Student: The target is the formate dehydrogenase F4B subunit from Rhizobium, possibly just one domain of it: MSGHHHDAEAFLALVEQKRGQDTQRTPIQAAILTALELGIANDSRTFSRLLGISHALVLRELTALTERGDALHIVKRDERTLRTHYEPLAGAHPRTACINI

The starting binder is a nanobody, numbered sequentially along its chain: QVQLQESGGGLVQAGGSLRLSCTVSGRISILGAMGWFRQAAGKGREFVAAMTWSSGKTYHTDSVKGRFTISKDSAKNTMYLQMNSLKPEDTAVYYCAHQYLGVTVTDESNYDNWGQGTQVTVSS

Predicted complex (target, then binder):
Amino acid sequence: MSGHHHDAEAFLALVEQKRGQDTQRTPIQAAILTALELGIANDSRTFSRLLGISHALVLRELTALTERGDALHIVKRDERTLRTHYEPLAGAHPRTACINI
Amino acid sequence: QVQLQESGGGLVQAGGSLRLSCTVSGRISILGAMGWFRQAAGKGREFVAAMTWSSGKTYHTDSVKGRFTISKDSAKNTMYLQMNSLKPEDTAVYYCAHQYLGVTVTDESNYDNWGQGTQVTVSS
């Protein structure tokens, strides 16, 4: 694919920016969130294939992210494959204090 | 899963040369980076050299610049450290390391996989 090297550099720059916003995130955790925000992966198996990272390691990093509870939540987990689907937490931009019903 | 195996360590006289190899089992992502770290007896592990895998950009700590050269052979999935003009202070266990995402390659905490280490001893 044309521009493949540039796409990789752009992705890593976003990962580094994400890490600058929260220095306790590992590079893999920041990459999970970056891929989610870009819409290129929202499940553990797709992310694992995209980056060439073992599914077990991805699941470990997802568990750490969900235990913090401030970025994403688990939507569904396949019990046989452990493929885990996740979404951003609602209210990443808090609604104004004057929300009308 | 990435696994790493170093080779090429040994005993050499000051002024001599050695070439370390790190053979990688598993796939190295175009996003990844590989590095060399070393640990002298009684000291912490320190950065020596690294390269980003796809672009081939290289990084060297100041004390080894001009003496050590990091390189790769992508077909063999192998990284090398050519060490010239060796000094007794280069004596250490040398580790190769891999990170899935090539961010801040000088920071050992960013590396996900480590080899077992190979001893380099430089005698006067």

Where do they meet?

Tutor: On a mostly helical patch of the target. Binder Leu31 in CDR1 and Leu101 in CDR3 cover a hydrophobic surface including target Phe11, Leu12, Pro27, Ile28 and Ala31. Binder Tyr100 lies against target Ile53 and Leu57, while binder Thr104 and Asn110 hydrogen-bond to target Glu16 and Arg19, respectively. All structures and effects here come from a prediction model, with no binding measured.

Student: The first step is Ile30Pro/Gln99Met. Ile30 in CDR1 touches target His4, while Gln99 in CDR3 has no lasting contact. How should the variant rank against the starting design?

Tutor: Above it in predicted binding, so both substitutions carry forward. Neither new residue holds on to the target, but binder Val103 gains contact with target Leu12. Proline restricts the backbone and may help shape the loop, though neither substitution can take the credit alone.

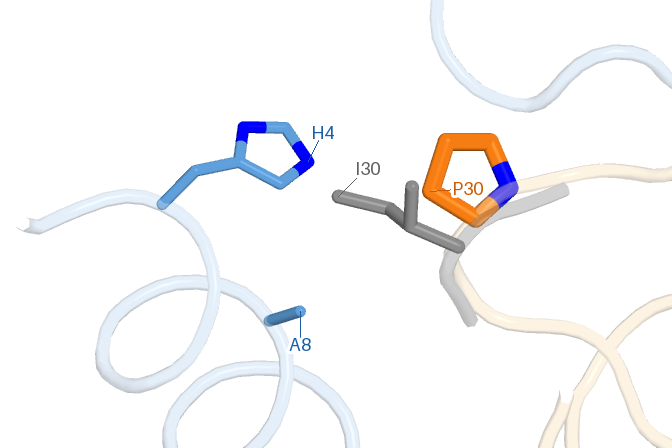
Ile30Pro near target His4 and Ala8, with the old side chain gray, the new one orange and target residues blue. These views use one predicted model apiece and draw its polar contacts as dashes; the text counts only contacts that most of the models share.

Student: Next is Lys57His, at a CDR2 position with no regular target contact. Is predicted binding stronger or weaker than in the best design so far?

Tutor: Neither; about equal, so Lys57 stays. Histidine also makes no lasting contact. Binder Ser29 and Leu31 lose their contacts with target Leu51, apparently at little cost.

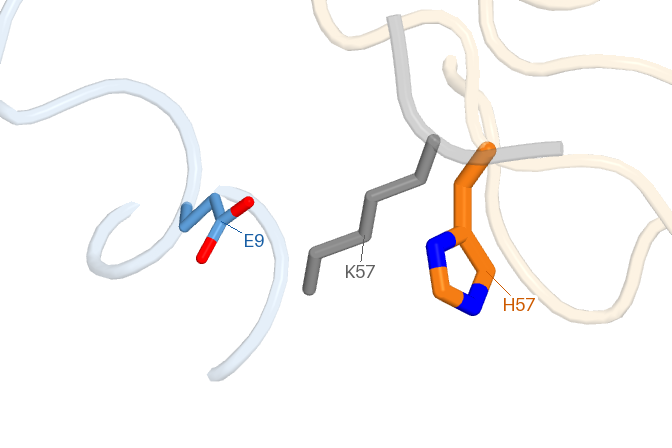
Lys57His with target Glu9.

Student: Ser54, also in CDR2, has no stable contact either. My colleague expects Ser54Gly to bind more poorly. Is that so?

Tutor: No, it is predicted to bind more strongly, and it carries forward. Gly54 makes a backbone hydrogen bond to target His5. Binder Leu31 gains target Met1, while Ser29 loses its hydrogen bond to the target Leu51 backbone. Glycine's flexibility may help the loop approach in this design.

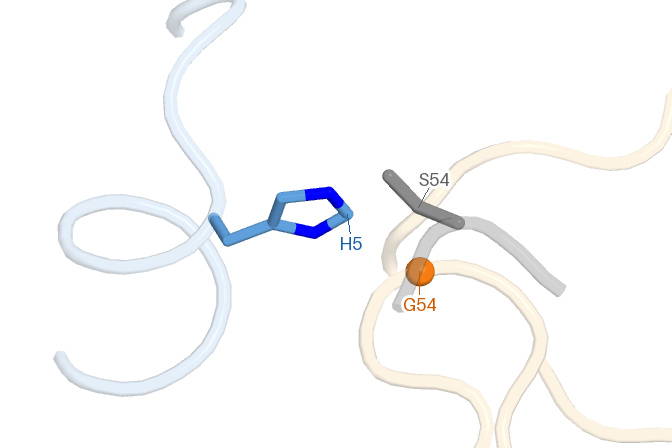
Ser54Gly with target His5.

Student: In CDR3, Tyr100 rests against target Gly52, Ile53 and Leu57, and Asp112 grazes target Ile28. Is Tyr100Trp/Asp112Ser neutral?

Tutor: No, it is predicted to be highly detrimental, and we drop it. The model cannot place the binder reliably, so there are no new contacts to read. Tryptophan may be too bulky here, but the pair leaves that unresolved.

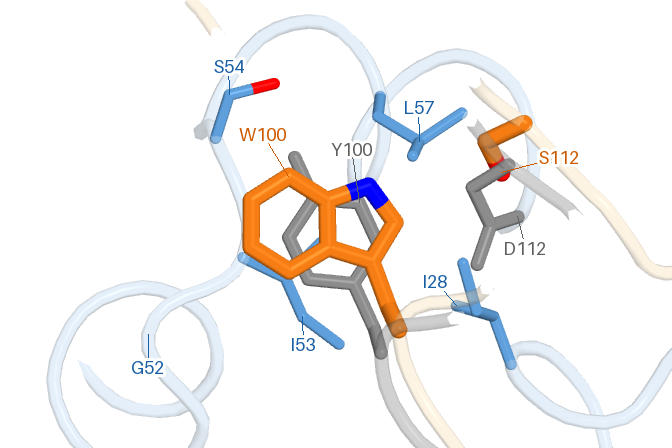
Tyr100Trp/Asp112Ser with target Ile28, Gly52, Ile53, Ser54 and Leu57.

Student: Ser55 in CDR2 brushes target His5 and Glu9. Asn110 hydrogen-bonds to target Arg19 and touches Pro27. Where does Ser55Tyr/Asn110His rank?

Tutor: Far below the best design so far in predicted binding. Yet Tyr55 lies against target His5, Glu9 and Leu12, with a backbone hydrogen bond to His5, and His110 keeps both of asparagine's contacts. The contacts do not explain the fall: touching more of the target need not mean a better design.

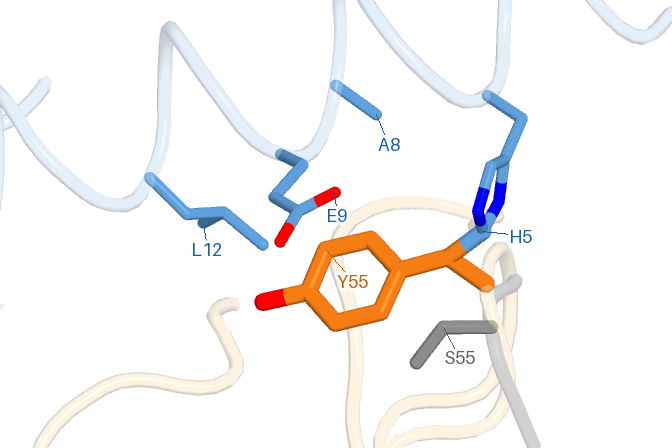
Ser55Tyr with target His5, Ala8, Glu9 and Leu12.

Student: Ser29 in CDR1 now only skims target Leu51. With Ser29Trp, is modelled binding stronger or weaker?

Tutor: Much weaker, and no dependable binding arrangement emerges. This substitution comes alone, so the loss belongs to it. Perhaps the edge of the site has room for serine but not for a large, rigid ring system.

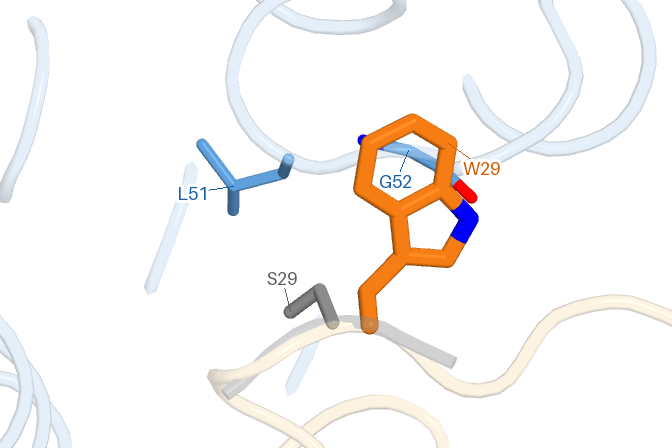
Ser29Trp with target Leu51 and Gly52.

Student: Asp112Ile removes the charge that grazes target Ile28. My colleague predicts poorer binding. What is your opinion?

Tutor: Predicted binding is comparable, so Asp112 stays. Isoleucine only brushes target Leu57, and binder Thr104 gains a hydrogen bond to target Arg19. The position seems too peripheral for this hydrophobic side chain to bury much surface.

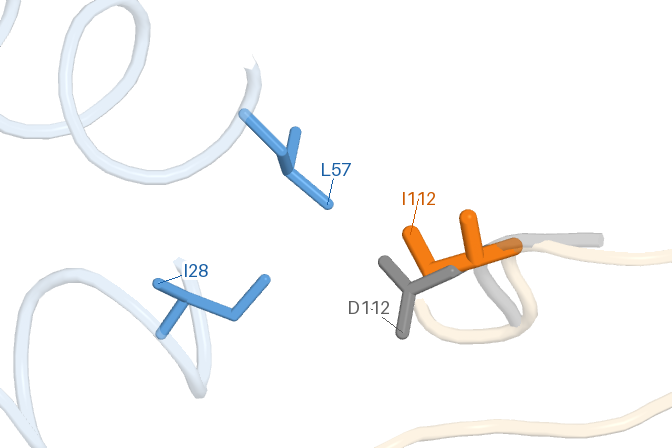
Asp112Ile with target Ile28 and Leu57.

Student: Gly54 has its backbone bond to target His5, and Tyr100 covers target Gly52, Ile53 and Leu57. Is Gly54Lys/Tyr100Asn a neutral change?

Tutor: No, the predicted loss is large. Lys54 lacks that bond and just skims target His4 and His5, while Asn100 retains only Ile53. Despite some gains elsewhere, binder Leu31 loses target Met1 and Leu12, and Leu101 loses target Ala31. Thinner hydrophobic packing is a plausible cause, though the two substitutions cannot be separated.

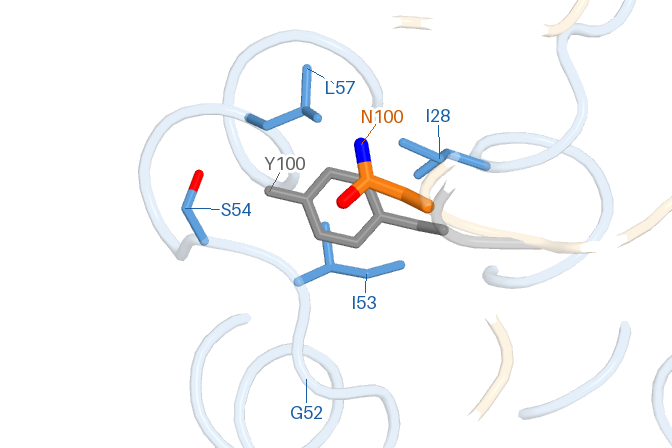
Tyr100Asn with target Ile28, Gly52, Ile53, Ser54 and Leu57.

Student: In CDR3, Gly102 is just within reach of target Leu12, and Val103 sits against target Leu12, Glu16 and Pro27. How does Gly102Ser/Val103Leu rank?

Tutor: Below the best design so far, by the prediction. Ser102 remains marginal, and Leu103 trades target Leu12 for Arg19. Binder Tyr100 trades target Ile53 for Ile28, and Leu101 loses target Ala31. The added bulk at either position may shift the loop's seating.

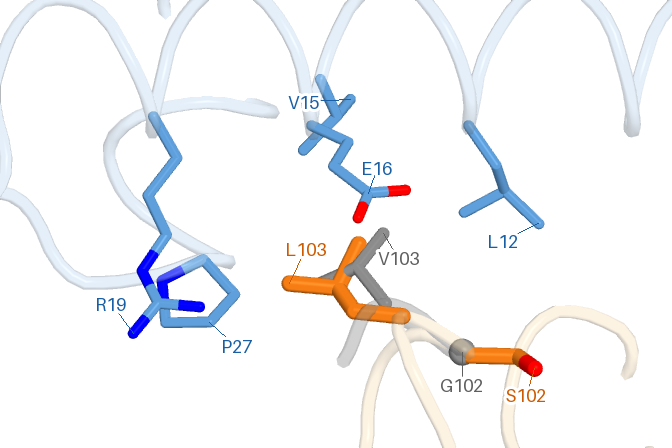
Gly102Ser/Val103Leu with target Leu12, Val15, Glu16, Arg19 and Pro27.

Student: Gly32 in CDR1 makes no consistent contact. Does Gly32Asn make predicted binding stronger or weaker?

Tutor: Stronger, and it carries forward. Asn32 makes no consistent contact either, but binder Thr104 gains a hydrogen bond to target Arg19, while Leu31 loses target Met1. That bond also appears with Asp112Ile without benefit, so it is an incomplete explanation. Replacing glycine may steady CDR1.

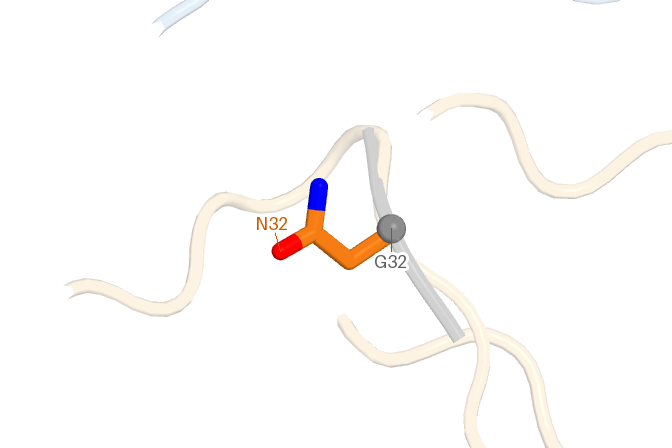
Gly32Asn, with no target residue close enough to draw.

Student: Arg27 in CDR1 has no lasting contact, and Gly102 grazes target Leu12. Is my colleague right to expect poorer binding from Arg27Ile/Gly102Tyr?

Tutor: Yes, predicted binding is far poorer, and the model finds no convincing placement. A tyrosine between binder Leu101 and Val103 could crowd the interface, but Arg27Ile may also contribute.

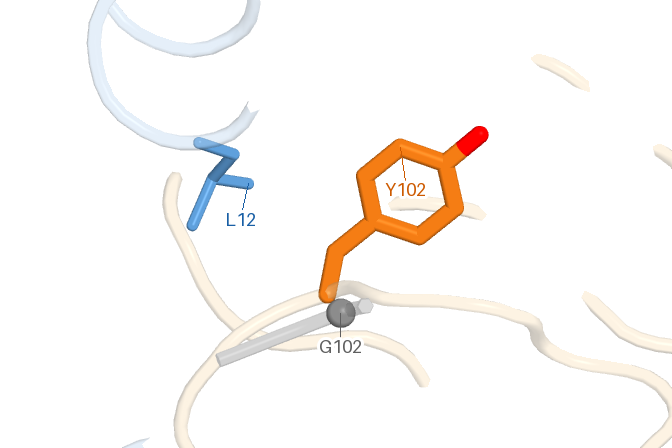
Gly102Tyr with target Leu12.

Student: Thr52 in CDR2 does not regularly touch the target. Is Thr52Arg neutral?

Tutor: Yes, in the prediction, so Thr52 stays. Arginine reaches target Glu9 and Leu12 and forms a salt bridge with Glu9. The cost of shedding water and ordering a long side chain may cancel the attraction.

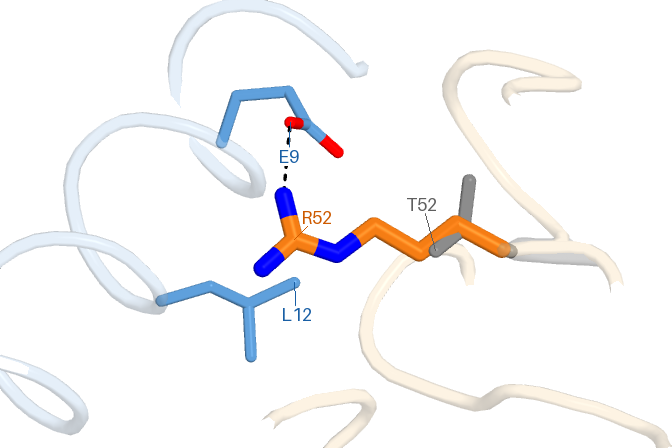
Thr52Arg with target Glu9 and Leu12.

Student: Thr104 now hydrogen-bonds to both target Glu16 and Arg19. Where does Thr104Gly rank?

Tutor: Level with the best design so far in predicted binding, and Thr104 is retained. Glycine loses both bonds and only brushes Arg19. Water can probably satisfy these charged target residues nearly as well as threonine does.

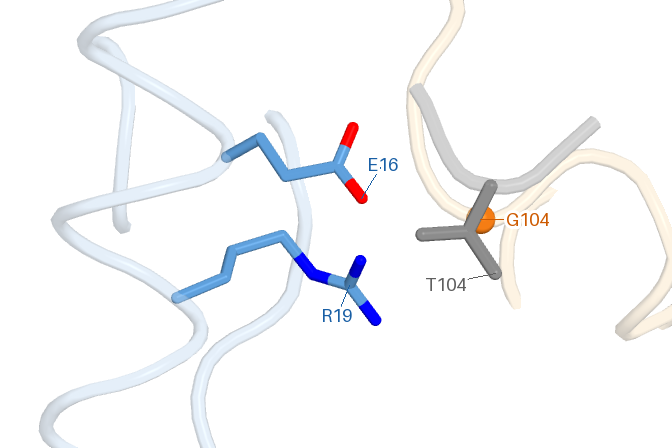
Thr104Gly with target Glu16 and Arg19.

Student: Val103 now nestles against target Leu12, Val15, Glu16 and Pro27. Is Val103His expected to bind more strongly or more weakly?

Tutor: Far more weakly. Histidine keeps Glu16 and Pro27 but loses Leu12 and Val15. Binder Thr104 also loses target Arg19, and Asn110 loses target Pro27, though Leu31 regains target Leu51. This spot seems to suit a compact hydrophobic side chain, which also fits the earlier loss in the leucine variant.

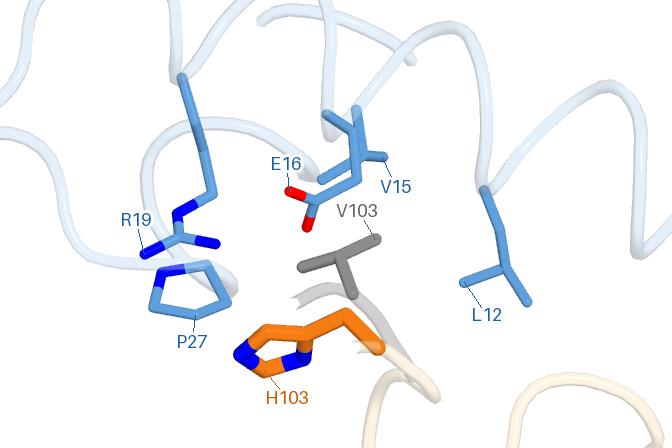
Val103His with target Leu12, Val15, Glu16, Arg19 and Pro27.

Student: Asn110 by now touches only target Pro27. My colleague thinks Asn110Leu will bind more poorly. Do you agree?

Tutor: No, computed binding is comparable, and Asn110 stays. Leucine makes the same Pro27 contact, which suggests that asparagine's polar group contributes little in this design.

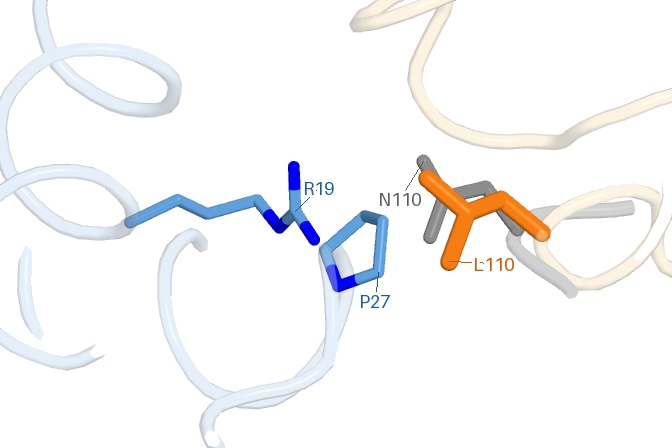
Asn110Leu with target Arg19 and Pro27.

Student: Gly102 and Asp112 lightly touch target Leu12 and Ile28, respectively. Is Gly102Met/Asp112Met neutral?

Tutor: No, it is predicted to be severely detrimental, with no trustworthy arrangement of the complex. Position 112 tolerates isoleucine, and each variant replacing Gly102 fares worse, so suspicion falls on 102. Still, Gly102 is never replaced alone.

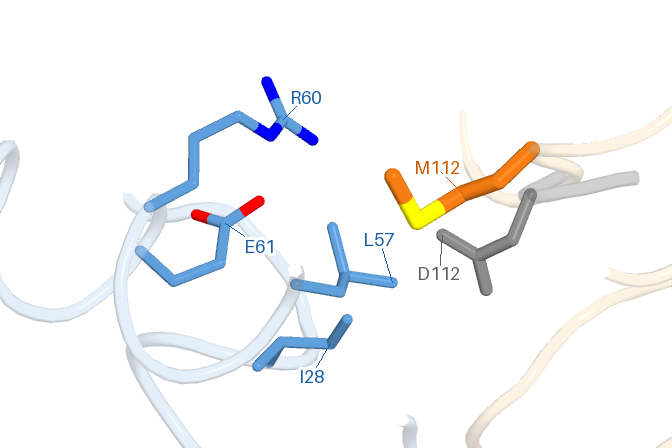
Asp112Met with target Ile28, Leu57, Arg60 and Glu61.

Student: Gly54Ser restores the original residue where glycine bonds through its backbone to target His5. How does it rank?

Tutor: Level with the best design so far, in the prediction, so Gly54 remains. Serine lies against His5 without the hydrogen bond. Glycine's earlier advantage may depend on context, since Asn32 is now present, but the contacts do not settle this.

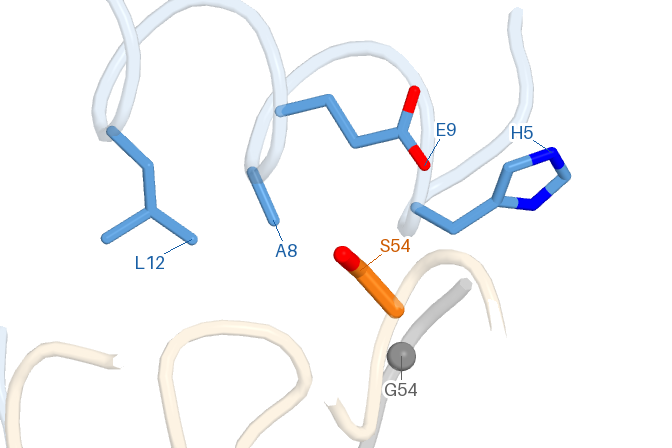
Gly54Ser with target His5, Ala8, Glu9 and Leu12.

Student: Ala33 in CDR1 has no sustained target contact. Is modelled binding stronger or weaker with Ala33Gly?

Tutor: Neither; about equal, so Ala33 stays. Glycine makes no sustained contact either, and the missing methyl group seems to matter little.

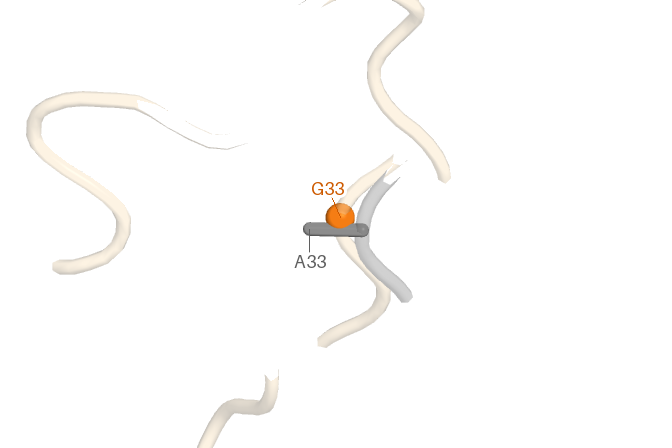
Ala33Gly, with no target residue near enough to draw.

Student: Which design is best overall?

Tutor: The one carrying Ile30Pro/Gly32Asn/Ser54Gly/Gln99Met. It is predicted to bind far better than the starting design, with a confidently modelled interface. Its sequence is: QVQLQESGGGLVQAGGSLRLSCTVSGRISPLNAMGWFRQAAGKGREFVAAMTWGSGKTYHTDSVKGRFTISKDSAKNTMYLQMNSLKPEDTAVYYCAHMYLGVTVTDESNYDNWGQGTQVTVSS

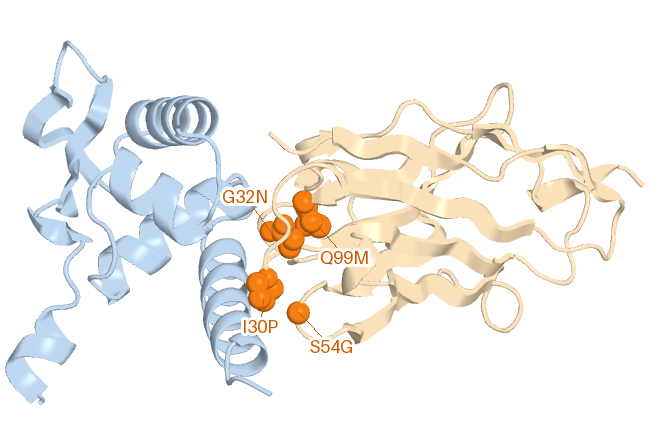
The final complex, with the target pale blue, the binder pale orange and side chains that differ from the start as orange spheres.

Student: So what does this target want from a binder?

Tutor: The predictions favor a closely fitted hydrophobic center. Binder Leu31 covers target Ala8, Phe11 and Leu12, and Leu101 covers target Phe11, Leu12, Pro27, Ile28 and Ala31, though neither leucine is ever varied. Position 103 favors compact valine against target Leu12, Val15, Glu16 and Pro27. Tyrosine at 100, against target Ile53 and Leu57, and glycine at 102 look worth keeping, on the evidence of paired substitutions only.

Around that center, the predictions favor small residues in CDR2, where Gly54 hydrogen-bonds to target His5 and Ser55 to target Glu9, although serine also serves at 54. They favor Asn32 and the Pro30/Met99 pair too, perhaps through loop shape, since none holds the target directly. Positions 104, 110 and 112 each tolerate a quite different residue, and a salt bridge from 52 adds no predicted benefit. They argue against tryptophan at 29, histidine at 103 and, less certainly, any added bulk at 102.